Client: The target is the probable transcription termination protein NusA from Halococcus morrhuae: MRVTLSDTALRHIALFEDVTGASAVDCLVDDDRVCFLVATGEMSDAIGPDGTTVEQVEERLDKRVSLVENADTAELFVANALAPAVVHNVTISENASTVAYAEVDRADTGVAIGRDGETIETARRLAERQFDIDDIELA

The starting antibody Fv is: VH: EVQLVQSGAEVKKPGSSVKVSCKASGYTFSRYNIGWVRQAPGQGLEWMGYIIPSLGRTHYAQKFQGRVTITADESTTTAYMELSGLTSDDTAVYYCARELYGSGFDYWGQGTTVTVSS VL: EIVLTQSPDFQSVTPKEKVTITCRASQRINSYLHWYQQKPDQPPKLLINHADQSISGVPSRFSGSGSGTDFTLTINGLEAEDAGTYYCQQSYETPDTFGPGTKVDIK

Consultant: All structures and binding effects here are computed from a model's assessment of the interface, not measured.

Client: Numbering sequentially along each chain, with H: for heavy, L: for light and no prefix for the target, what does L:H50→F in CDR-L2 do?

Consultant: It probably ranks worse. Neither version is placed reliably on the target, so contacts offer no explanation. The starting design remains the template, our running best.

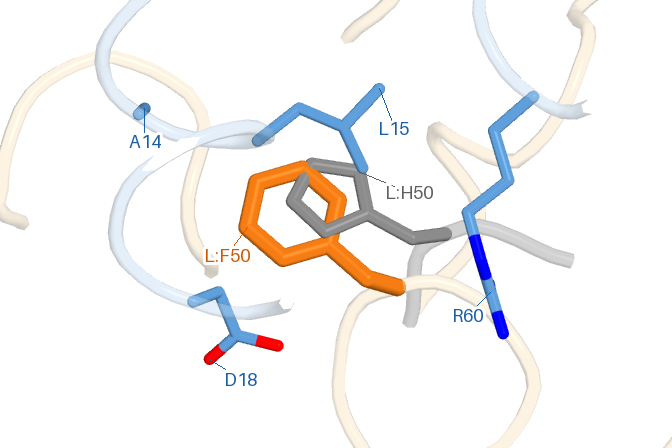
L:H50→F is shown with the old side chain gray, the new one orange, and target A14, L15, D18 and R60 blue. The close-ups each come from a single predicted structure, whose polar contacts are dashed; a bond that most other predictions lack is treated as absent in the text.

Client: And L:H50→Y?

Consultant: That variant ranks far better and becomes the template. A previously uncertain pose is now well defined: L:Y50 lies against target L15 and D18, hydrogen-bonds to the L15 backbone, and bonds to R60 through its own backbone. Since phenylalanine gives no such benefit, the hydroxyl probably helps seat the ring.

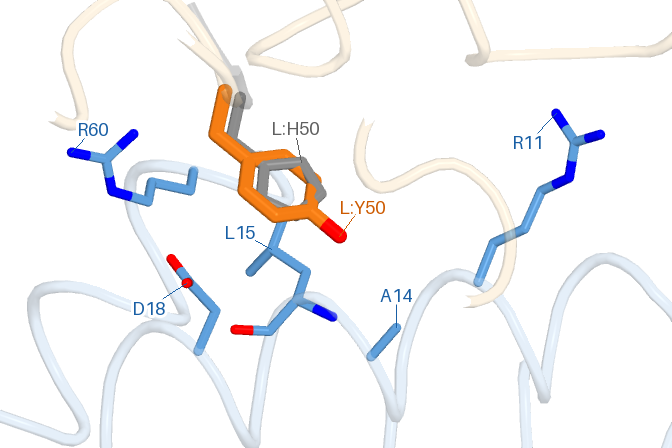
L:H50→Y is shown with target R11, A14, L15, D18 and R60.

Client: What about L:N49→Q, in the adjoining framework?

Consultant: Predicted affinity is about the same, so the template stays. Asparagine has no consistent target contact, and the longer glutamine only grazes target D18.

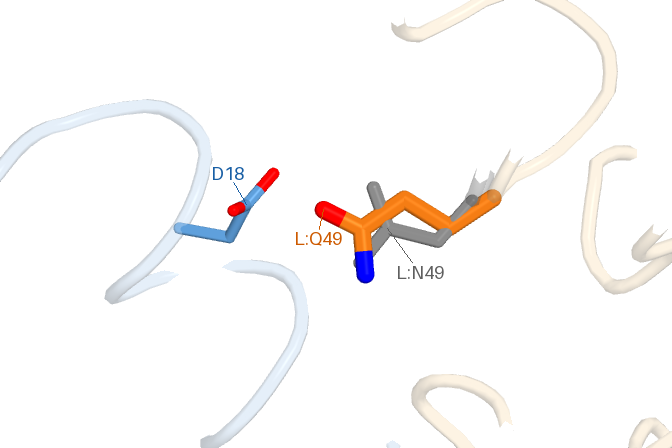
L:N49→Q appears beside target D18.

Client: How does L:D52→E in CDR-L2 fare?

Consultant: It scores far below the template. L:D52 forms a salt bridge with target R60, whereas glutamate holds no lasting contact, and new contacts from L:N30 and L:S31 do not compensate. The charge is unchanged, so the extra length probably spoils the pairing geometry.

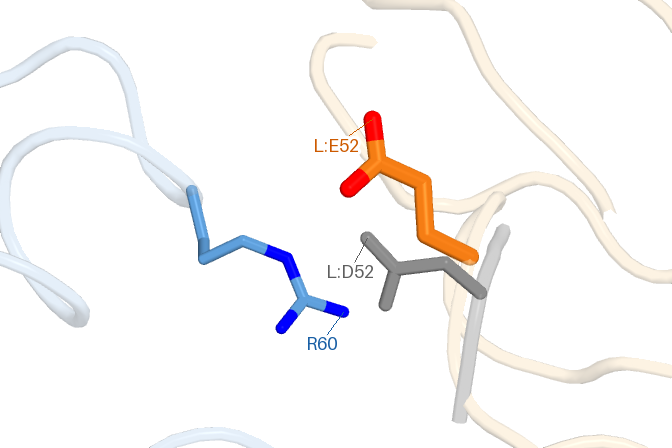
L:D52→E is drawn with target R60.

Client: What happens with L:N49→R?

Consultant: It ranks level with the template and is not kept. Arginine brings positive charge to a previously idle position but merely brushes target D18. Elsewhere, L:R28 loses its salt bridge with target D62.

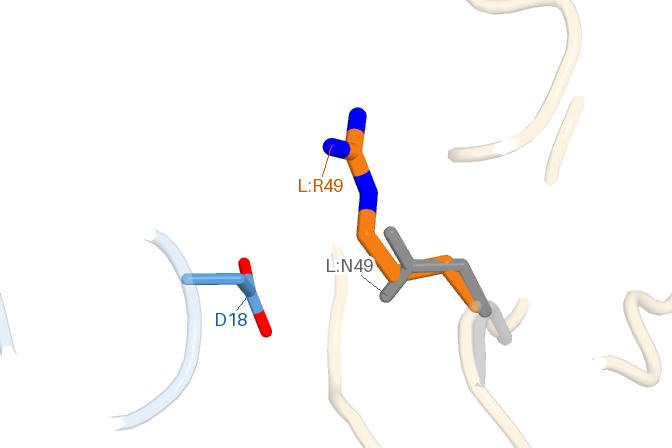
L:N49→R is shown beside target D18.

Client: And L:N49→K?

Consultant: This variant is predicted to bind better and becomes the template. Lysine forms a salt bridge with target D18, which asparagine leaves unengaged. Given the arginine result, the gain seems to require both positive charge and a shape that places it well.

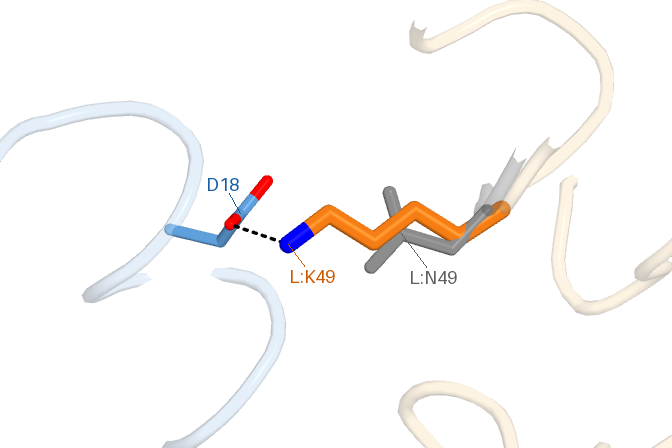
L:N49→K appears with target D18.

Client: In CDR-H3, what does H:L100→I do?

Consultant: The ranking hardly moves, and the template stays. Both isomers only skim target A14. Small contacts appear elsewhere while H:R57 loses its salt bridge with target D7, possibly an even trade.

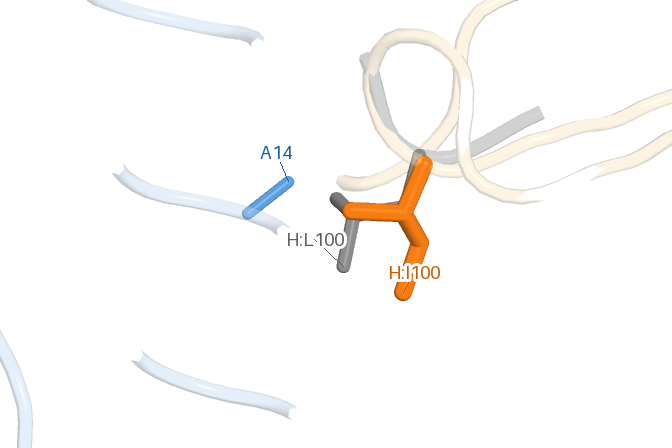
H:L100→I is drawn beside target A14.

Client: What about L:Y32→K in CDR-L1?

Consultant: Predicted affinity is far lower, so tyrosine stays. L:Y32 nestles among target R11, H12, L15 and L61, hydrogen-bonding to H12 and the R11 backbone. With lysine, the binder's placement becomes uncertain. A flexible, charged chain probably cannot replace a broad ring in this partly hydrophobic patch beside an arginine.

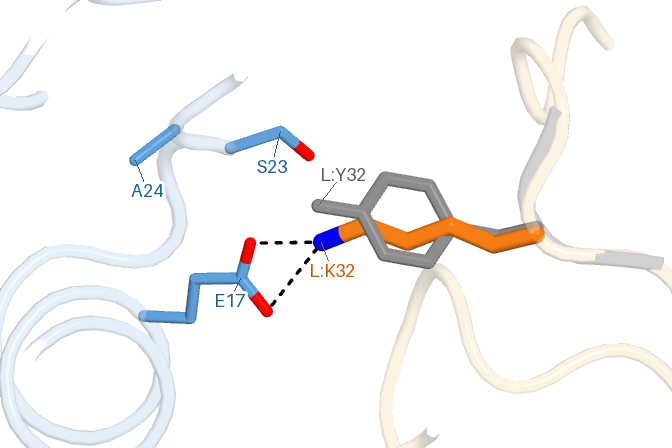
L:Y32→K is shown with target E17, S23 and A24, with the old binder overlaid on the new pose.

Client: How does H:L100→Y compare?

Consultant: It scores above the template and is carried forward. Where leucine scarcely reaches target A14, tyrosine rests against it and hydrogen-bonds to E17. Its longer reach and polar tip plausibly supply what leucine and isoleucine lack.

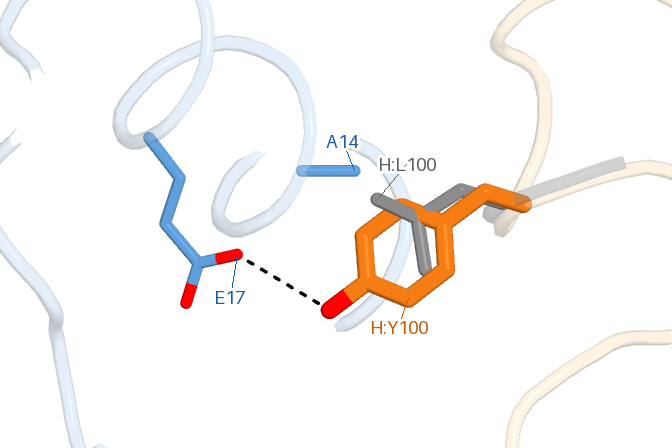
H:L100→Y appears with target A14 and E17.

Client: What does L:N30→D in CDR-L1 do?

Consultant: It is computed to be strongly unfavorable and is dropped. Asparagine touches target L61 and hydrogen-bonds to its backbone. Aspartate still touches L61 but loses the bond and puts negative charge near target D62, suggesting repulsion. Elsewhere, L:Y32 and L:Q53 lose hydrogen bonds, although L:Y50 gains one.

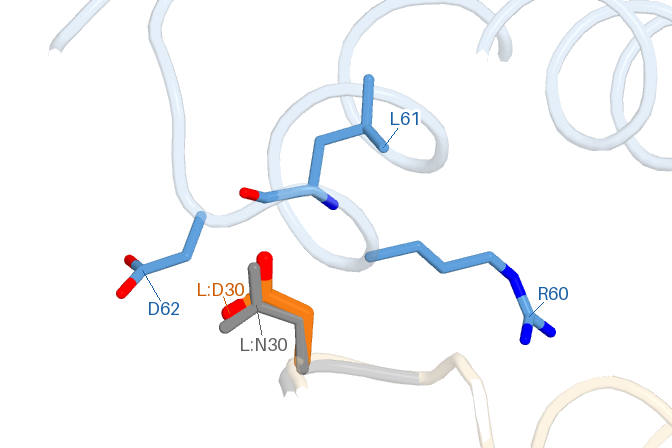
L:N30→D is drawn with target R60, L61 and D62.

Client: And L:N30→S?

Consultant: Predicted binding is essentially unchanged, as is the template. Serine preserves both the contact with target L61 and the bond to its backbone, so this smaller neutral residue apparently does the same job.

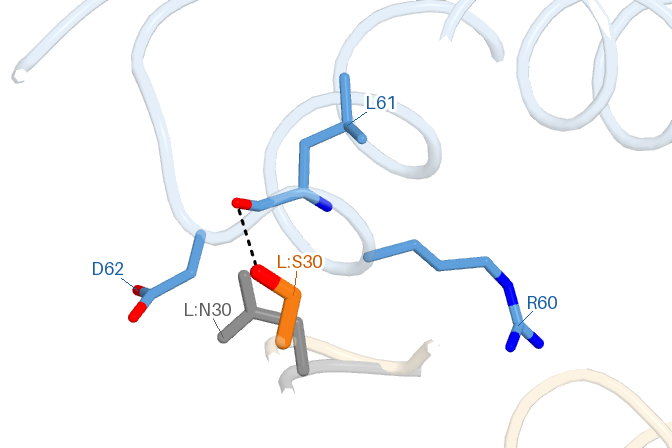
L:N30→S is shown near target R60, L61 and D62.

Client: What about the neighboring replacement L:S31→D?

Consultant: That variant ranks worse and is set aside. Serine lies against target R60; aspartate keeps that contact and adds a salt bridge and a backbone-to-backbone hydrogen bond. With further gains elsewhere, the contacts do not explain the decline.

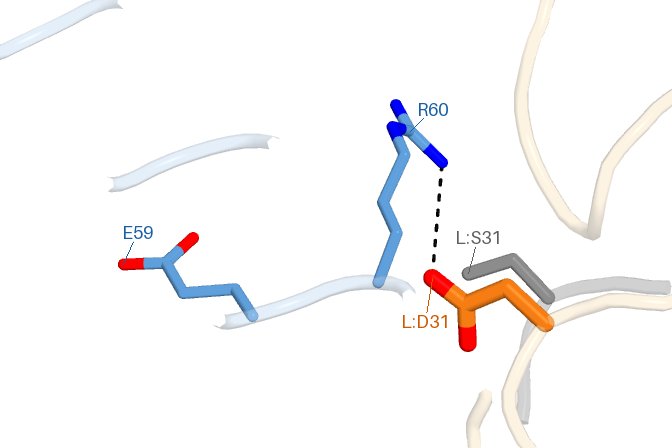
L:S31→D appears with target E59 and R60.

Client: How does L:N30→G fare?

Consultant: Predicted affinity is higher, making this the template. Glycine gives up asparagine's bond to target L61 and only lightly meets R60, L61 and D62, while L:Y32 gains a hydrogen bond to the target H12 backbone. Glycine may let the loop settle in a way that asparagine, serine and aspartate do not.

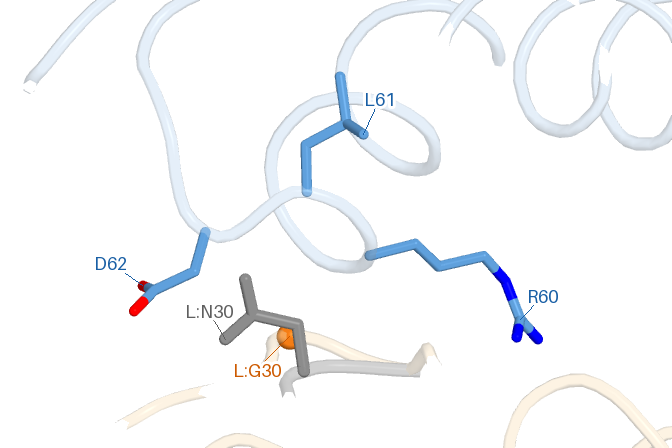
L:N30→G is drawn beside target R60, L61 and D62.

Client: And L:D52→Y?

Consultant: It scores about even with the template and is not adopted. Tyrosine trades the salt bridge with target R60 for a hydrogen bond and packing. L:Q53 also engages R60, while L:Y50 loses its backbone bond there. Taken with the glutamate result, this suggests that staying in contact with R60 matters more than charge.

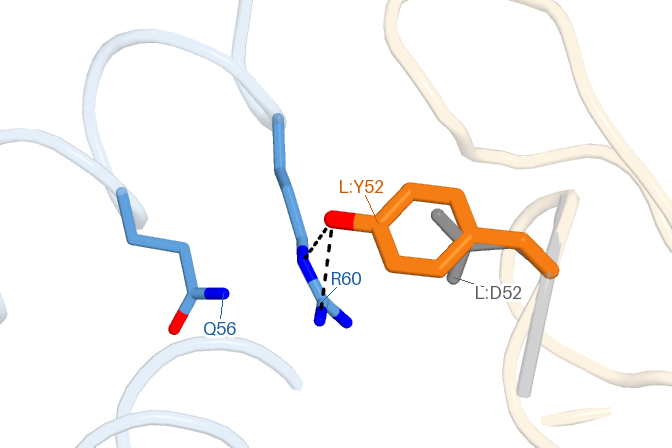
L:D52→Y is shown with target Q56 and R60.

Client: Which design ranks best overall?

Consultant: The one combining L:H50→Y, L:N49→K, H:L100→Y and L:N30→G, which is predicted to bind far better than the start: VH: EVQLVQSGAEVKKPGSSVKVSCKASGYTFSRYNIGWVRQAPGQGLEWMGYIIPSLGRTHYAQKFQGRVTITADESTTTAYMELSGLTSDDTAVYYCAREYYGSGFDYWGQGTTVTVSS VL: EIVLTQSPDFQSVTPKEKVTITCRASQRIGSYLHWYQQKPDQPPKLLIKYADQSISGVPSRFSGSGSGTDFTLTINGLEAEDAGTYYCQQSYETPDTFGPGTKVDIK

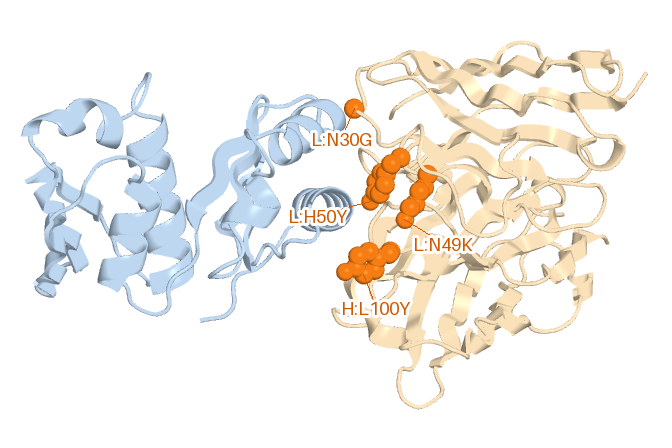
The final complex is shown with the target pale blue, the binder pale orange, and side chains that differ from the start as orange spheres.

Client: So what does this target want from a binder?

Consultant: The predictions favor tyrosines at L:32 and L:50, covering the helical surface around target L15. They also favor tyrosine at H:100 against target A14, although its bond to E17 is absent from the final model. Around these rings, they prefer lysine at L:49 for target D18, aspartate or tyrosine at L:52 for R60, and glycine at L:30.

The final, confidently modelled interface also pairs H:E99 and L:D96 with target R11, H:R57 with D7, and L:R28 with D62, while H:Y101 rests on target L10 and R11. No variant probes those binder positions.

The predictions argue against lysine at L:32, glutamate at L:52, aspartate at L:30 or L:31, and histidine or phenylalanine in place of L:Y50. Placement appears to count for more than charge alone, since even an added salt bridge can accompany lower predicted affinity.